# Shaping a minibinder against a DUF721 domain-containing protein

A tyrosine sits midway along the binding site on this DUF721 domain-containing protein, with a hydrophobic helical stretch to one side and a pair of glutamates farther along the other.

Target sequence: MPKPTPMKPTPVHKAVEALLRDKKYQKGLRLALIEERWAEIVGEQIAKYAHVQGLEKGRLLIQCDHDVWRATLHHTKPELLGRIEQVVGKGIVKEIFLN

Starting minibinder, 73 residues: SEDEEERRIVVRFMYRALAELYENANSLEKARKVVAKYEKIAKEIAAKMKSPRRRGELKEFVATLKKIVEAAA

A model of the two together, with the target as the first chain:
């Protein structure tokens, strides 16, 4: 989501970048990024029936509308963690909880 | 929970505002319009929120965006 830093960033660019790195906002922004790119992470079909609920202490909470999608996500957890790492970086999501 | 839902609303608002402000940061005029847009959205969101904490978070964040643009002027 964040676009590459321009070669000559303006004061507004720099201020936004500083806020994105501010620990006060980081946890919430990481969750928002996962939410915005959820279809890229799980696929368009699964995104219709599995919804991000929260992120707490490295645990990503997912609500599944249907048992088949919960089972599908359960079997693919390692692959999902890898894709999430590509979106938000290593060490942010450590486990997935399927509700 | 209702508080968790309000928290998610605030965070999605913040992310969207920062992304749009960043995309328009090459023009002070466009940056001002983005902040005005999100100030209006924040007021609409705050009117529906039950938590004073979450409403305060929205207000503080919008004030921060306004300071960013004012300082760049």
């Amino acid at each position: 989501m964040p676009k590459p830093t321009p070669m000559k960033p303006t004061p507004v660019h720099k201020a936004v970048e500083a806020l994105l790195r501010d620990k006060k906002y980081q946890k919430g922004l990481r969750l928002a990024l996962i939410e915005e790119r959820w279809a890229e992470i799980v696929g368009e079909q699964i995104a219709k029936y599995a919804h991000v609920q929260g992120l707490e202490k490295g645990r990503l909470l997912i609500q599944c509308d249907h048992d088949v999608w919960r089972a599908t996500l359960h079997h693919t957890k390692p692959e999902l963690l890898g894709r999430i790492e590509q979106v938000v970086g290593k060490g942010i999501v450590k486990e997935i909880f399927l509700n | 929970s209702e508080d968790e839902e309000e928290r998610r609303i605030v965070v999605r608002f913040m992310y969207r505002a920062l992304a749009e402000l960043y995309e328009n940061a090459n023009s002070l005029e466009k940056a001002r319009k983005v902040v005005a847009k999100y100030e209006k959205i924040a007021k609409e969101i705050a009117a529906k929120m039950k938590s004073p904490r979450r409403r305060g978070e929205l207000k503080e964040f919008v004030a921060t965006l306004k300071k960013i643009v004012e300082a760049a002027a």

Every structure and outcome here comes from a computer prediction, and nothing is measured in a laboratory. Each mutant is built on the running best and compared with it. Changed residues belong to the binder, and the partners they touch belong to the target.

## Helix 1 and its neighbors on helix 3

What does p.Glu4Gln/p.Arg7Glu/p.Arg12Glu do, given that Glu4 grazes target Gln53, Arg7 grazes Leu31 and Arg12 forms a salt bridge with Glu36?

Result: Predicted affinity holds steady, and the start remains the running best. None of the new residues keeps a stable contact, suggesting that the bridge is dispensable at this stage.

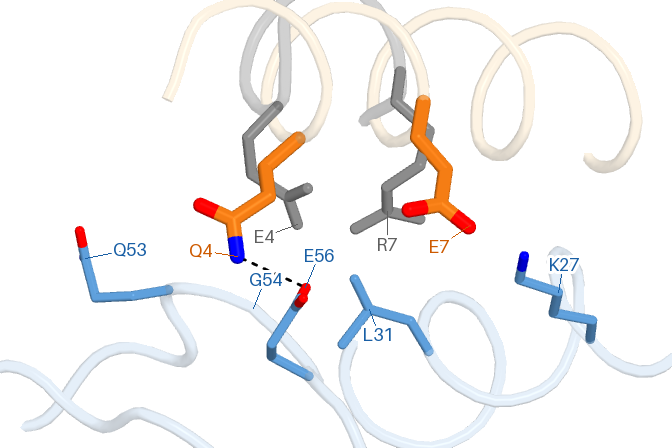
The changes p.Glu4Gln/p.Arg7Glu near Leu31 and Gln53, with old side chains gray, new ones orange and target residues blue. Only one of the repeated predictions is pictured each time, with dashes for its possible hydrogen bonds; a bond that most other predictions lack is treated as absent in the text.

Binder Tyr15 lies against target Met1, Leu29 and Leu33, Leu21 meets Val12 and Val16, and Glu4 brushes Gln53. How does p.Glu4Leu/p.Tyr15Leu/p.Leu21Thr fare?

Result: It is computed to be neutral and is set aside. Leu15 covers Leu29, Ala32 and Leu33, Thr21 retains Val16, and Leu4 is unengaged. The smaller side chains apparently preserve enough packing.

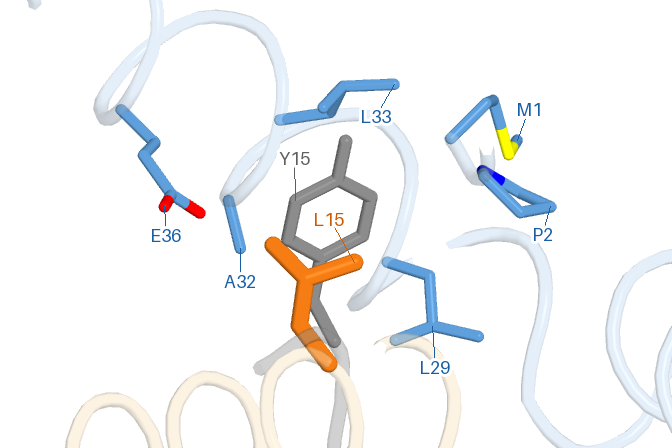
The change p.Tyr15Leu beside target Leu29, Ala32 and Leu33.

What follows from p.Val11Trp/p.Ala19Gln, where Val11 rests on target Gly28 and Ala19 on Met1?

Result: Predicted affinity rises sharply, making this the running best. Trp11 spans Tyr25, Gly28 and Leu29, while Gln19 has no lasting partner. Glycine lacks a side chain, so it probably leaves a hollow that the indole fills, though neither change is tested alone.

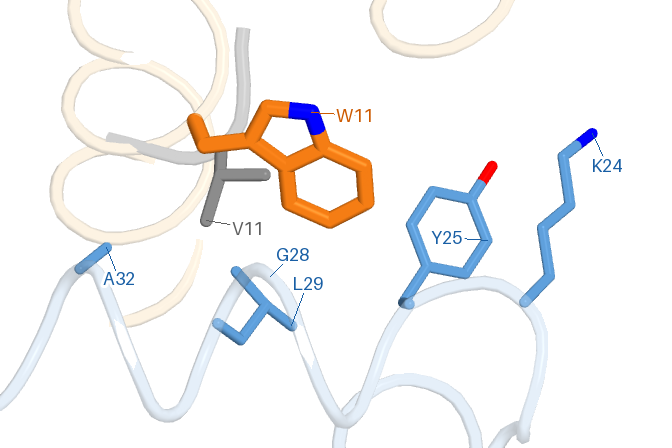
The change p.Val11Trp beside target Tyr25, Gly28 and Leu29.

Binder Met14 contacts target Tyr25, and Thr64 on helix 3 contacts Leu19. What about p.Met14Ile/p.Thr64Ile?

Result: The pair is predicted to boost binding and is carried forward. Both isoleucines keep those partners, and binder Arg8 gains packing against Leu31 and Gln53. Replacing a hydroxyl with hydrocarbon may suit the nonpolar Leu19.

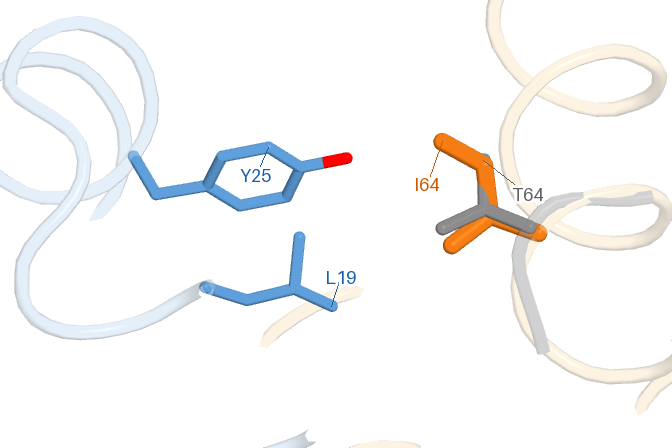
The change p.Thr64Ile near target Leu19 and Tyr25.

How does p.Leu21Phe/p.Phe61Tyr fare, with Leu21 nestled against target Val12 and Val16, and Phe61 against Tyr25?

Result: Predicted affinity falls steeply. The binder cannot be placed reliably, so no contacts are available to explain the loss.

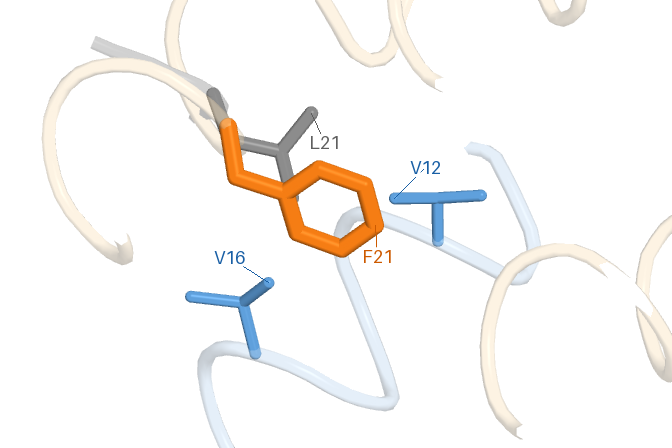
The change p.Leu21Phe near target Val12 and Val16.

Binder Ala31 on helix 2 skims target Val12, while Ile68 on helix 3 meets Val12 and Ala15. What does p.Ala31Tyr/p.Ile68Trp do?

Result: It is computed to be strongly unfavorable. Tyr31 presses on Val12, Trp68 keeps only Ala15, and the binder shifts. This corner probably lacks room for both large rings.

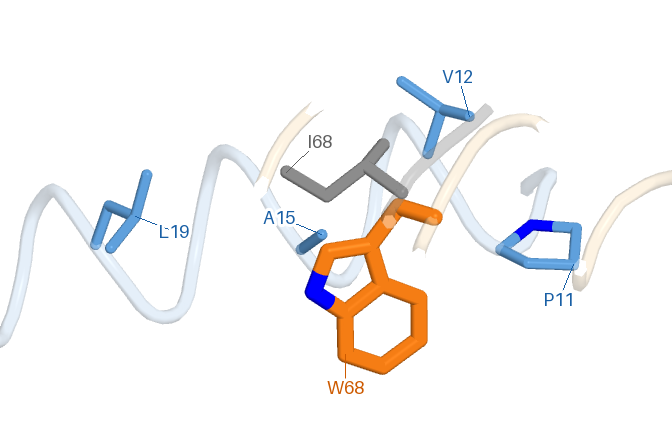
The change p.Ile68Trp near target Val12 and Ala15.

## The acidic patch and the hydrophobic stretch

Binder Arg16 forms a salt bridge with target Glu36, and Phe61 leans on Tyr25. What comes of p.Arg16His/p.Phe61Val?

Result: The mutant is predicted to bind more weakly. Both replacements scarcely reach their partners. Histidine, shorter and mostly uncharged, is probably a poor substitute in the bridge.

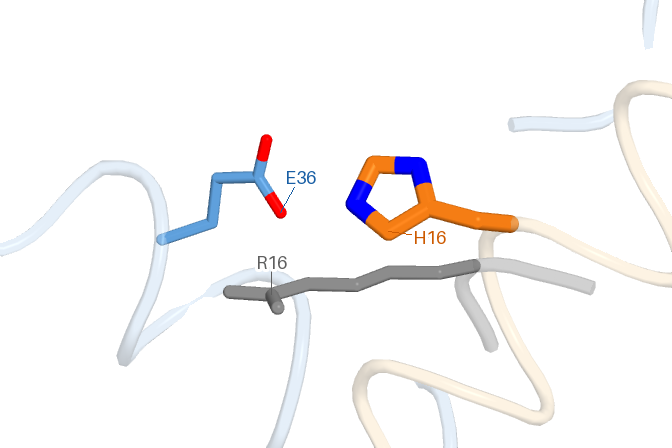
The change p.Arg16His beside target Glu36.

Binder Arg8 pairs with target Glu35, touches Leu31 and hydrogen-bonds to the Gln53 backbone, while Ile68 covers Val12 and Ala15. What about p.Arg8Gln/p.Ile68Thr?

Result: These changes are predicted to diminish binding greatly. Gln8 only brushes Glu35, and Thr68 only Ala15, so the interface likely loosens at both ends.

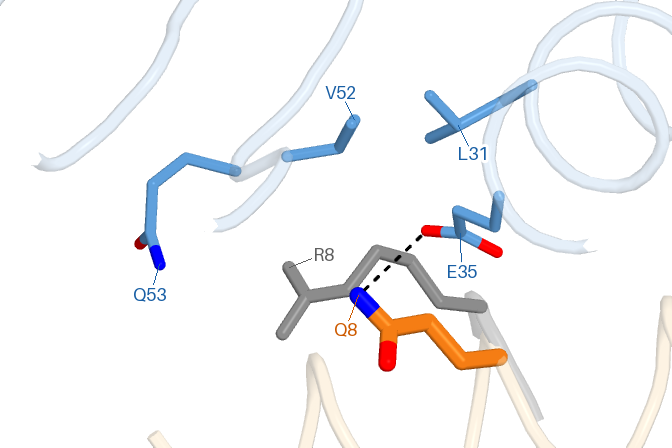
The change p.Arg8Gln near target Leu31, Glu35 and Gln53.

What does p.Arg16Tyr/p.Ala25Val do, when Arg16 bridges to target Glu36, and loop residue Ala25 touches Val12 and His13 while its backbone hydrogen-bonds to Thr10?

Result: Predicted affinity falls. Val25 keeps alanine's contacts, and Tyr16 hydrogen-bonds to Glu36. A neutral bond may not make up for the lost charge pair.

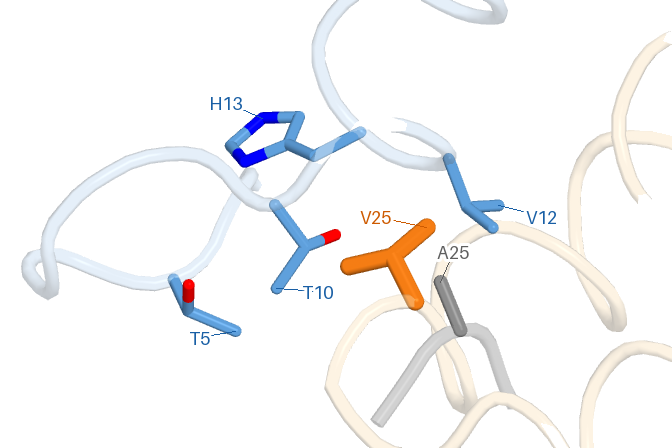
The change p.Ala25Val near target Thr10, Val12 and His13.

Binder Tyr15 now lies against target Leu33 and Glu36, and Phe61 against Tyr25. How does p.Tyr15Arg/p.Phe61Met compare?

Result: Predicted binding is about level, so the running best stands. Arg15 bridges to Glu36 and stretches across Leu29, Ala32 and Leu33, while Met61 disengages. Either gain offsets loss, or the Phe61 contact matters little.

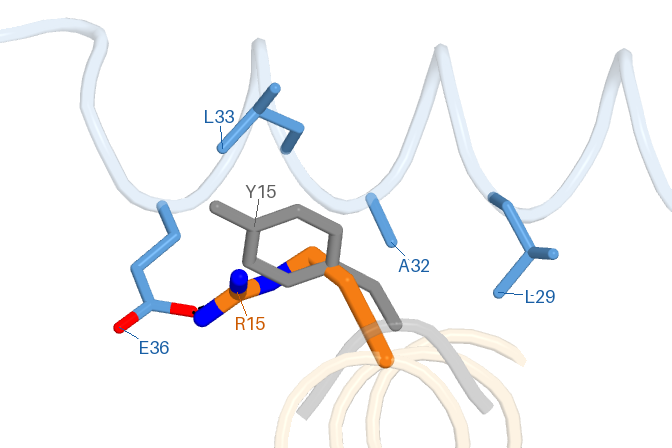
The change p.Tyr15Arg near target Leu33 and Glu36.

What happens with p.Arg16Met/p.Phe61Glu/p.Ile64Ala, whose original residues engage target Glu36, Tyr25 and Leu19, respectively?

Result: This mutant is predicted to bind far more weakly. Met16 loses Glu36 and Ala64 loses Leu19. Glu61 bridges to Lys24 and hydrogen-bonds to Tyr25, apparently too little to compensate.

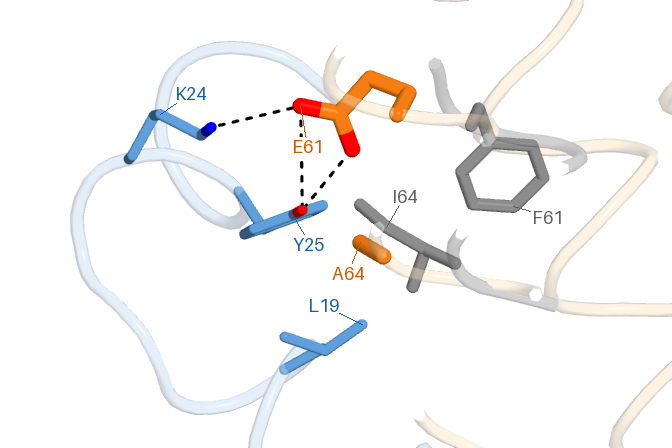
The changes p.Phe61Glu/p.Ile64Ala near target Leu19, Lys24 and Tyr25.

## The central contacts and their flanks

Binder Trp11 covers target Lys24, Tyr25, Gly28 and Leu29; Arg12 touches Ala32 and Glu35 and bridges to Glu36; Ala17 has no partner. What does p.Trp11Phe/p.Arg12Lys/p.Ala17Gly do?

Result: The combination is computed to be unfavorable. Phe11 loses Lys24, and Lys12 makes only glancing contacts. Reduced reach may contribute, and Gly17, still unengaged, could destabilize its helix.

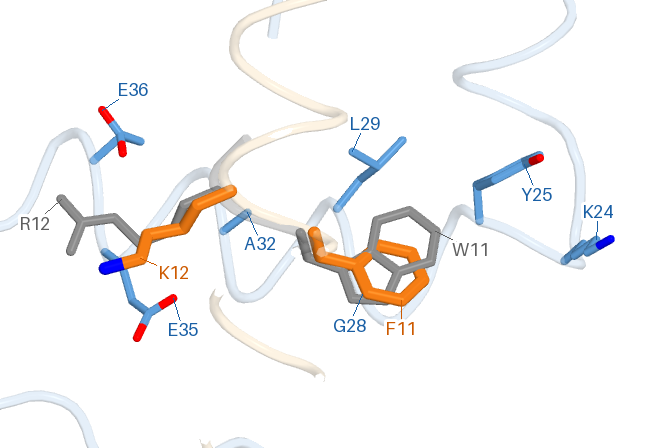
The changes p.Trp11Phe/p.Arg12Lys near target Tyr25, Gly28 and Glu36.

How does p.Leu21Val/p.Glu60Ala fare, given that Leu21 meets target Val12 and Val16, and Glu60 just reaches Lys24?

Result: Predicted affinity is essentially unchanged, and the mutant is not kept. Val21 skims both valines and Ala60 is unengaged, suggesting that neither position needs close contact.

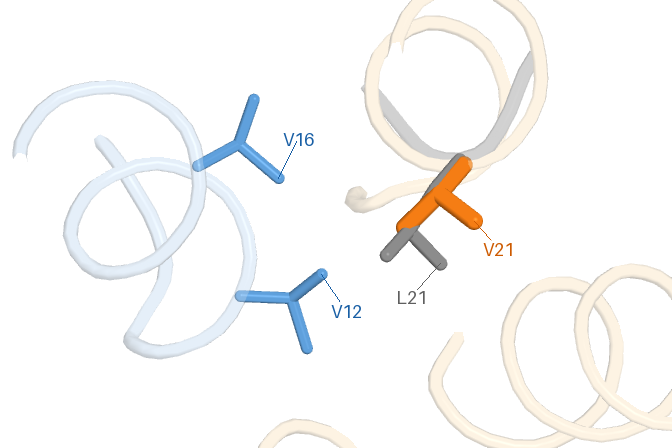
The change p.Leu21Val beside target Val12 and Val16.

Binder Trp11 lies over target Gly28 and its neighbors, while Tyr22 touches His13 and Val16 and hydrogen-bonds to Glu17. What about p.Trp11Thr/p.Tyr22Asn?

Result: Predicted affinity falls a long way. Thr11 retains only Gly28, and Asn22 only Val16. Removing both rings probably sacrifices much buried surface.

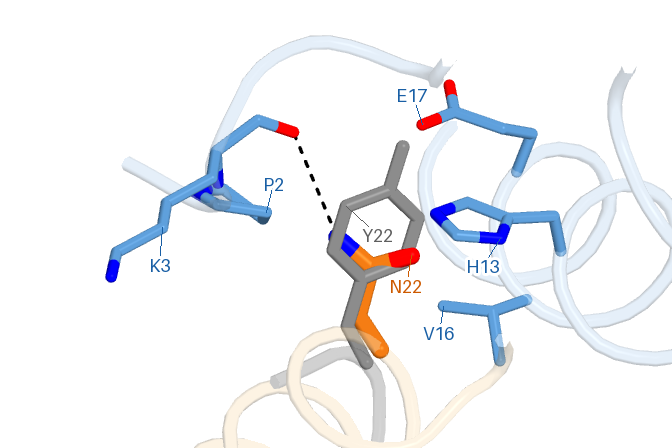
The change p.Tyr22Asn near target His13, Val16 and Glu17.

Binder Arg7 now grazes target Gly28, loop residue Asn26 brushes Thr10 and His13, and Lys30 on helix 2 has no partner. What follows from p.Arg7Tyr/p.Asn26Gly/p.Lys30Gly?

Result: The mutant is predicted to bind more tightly and becomes the running best. Tyr7 settles against Leu31, and binder Arg12 adds a bridge to Glu35. Both may help; the glycines add no contacts but could act through the backbone.

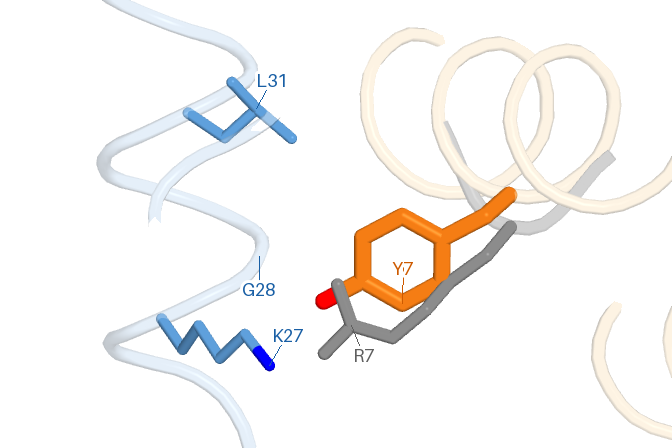
The change p.Arg7Tyr near target Lys27, Gly28 and Leu31.

What does p.Ala31Ser/p.Ile68Leu do, with both original residues touching target Val12, and Ile68 also Ala15?

Result: The computed effect is negligible, and the running best stays. Both replacements keep those partners, probably because their sizes are similar to the originals.

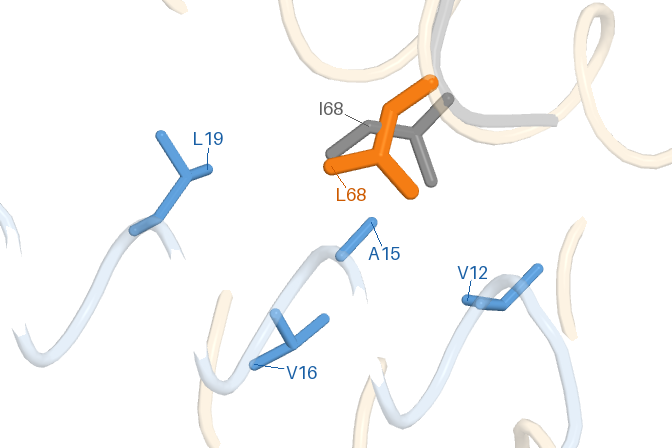
The change p.Ile68Leu near target Val12 and Ala15.

Binder Arg8 holds target Glu35 and the Gln53 backbone, while Ile14 meets Tyr25. How does p.Arg8Asn/p.Ile14Leu compare?

Result: The pair is predicted to diminish binding. Asn8 hydrogen-bonds to Glu35 but loses the salt bridge and Gln53, and Leu14 switches to Leu29. As with glutamine, arginine's charge and reach are probably missed.

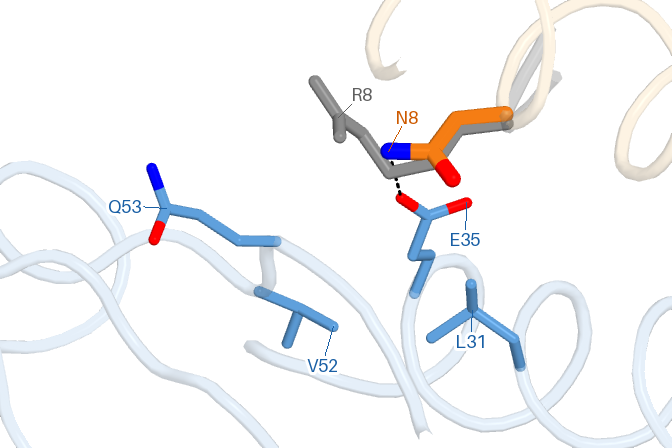
The change p.Arg8Asn near target Glu35 and Gln53.

Binder Arg12 bridges to target Glu35 and Glu36; Tyr15 covers Leu29, Ala32, Leu33 and Glu36 and hydrogen-bonds to the Met1 backbone. What comes of p.Arg12His/p.Tyr15Trp?

Result: Predicted affinity falls. Trp15 adds Leu20 and hydrogen-bonds to Glu36 instead, but His12 merely grazes Ala32. The lost bridges may matter more here than the single one does in the starting design.

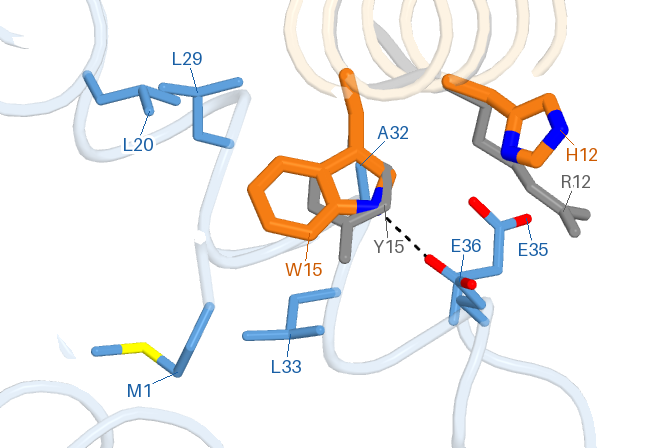
The changes p.Arg12His/p.Tyr15Trp near target Leu20, Glu35 and Glu36.

## The whole interface

The overall best carries p.Arg7Tyr/p.Val11Trp/p.Met14Ile/p.Ala19Gln/p.Asn26Gly/p.Lys30Gly/p.Thr64Ile and is predicted to bind far more tightly than the start, with a confidently modelled interface.

Final sequence: SEDEEEYRIVWRFIYRALQELYENAGSLEGARKVVAKYEKIAKEIAAKMKSPRRRGELKEFVAILKKIVEAAA

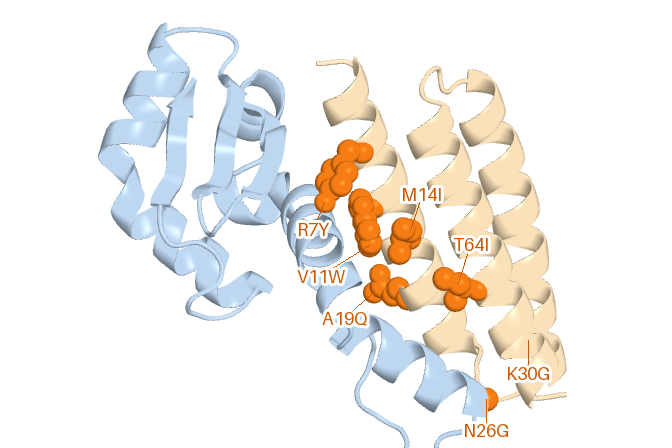
The final complex, with the target pale blue, the binder pale orange and side chains that differ from the start as orange spheres.

Because changes always come in groups, individual roles are inferred. The predictions favor aromatic residues along binder helix 1: Trp11 over target Gly28, Tyr7 against Leu31, and Tyr22 by His13, Val16 and Glu17. They also favor arginines at binder positions 8 and 16, and in later designs 12, facing target Glu35 and Glu36. Medium-sized hydrophobic residues suit binder positions 14, 64 and 68, while position 15 tolerates leucine or arginine and position 21 accepts smaller side chains.

The predictions argue against neutralizing those arginines, shrinking the rings at binder positions 11 and 22, or adding bulky rings around target Val12.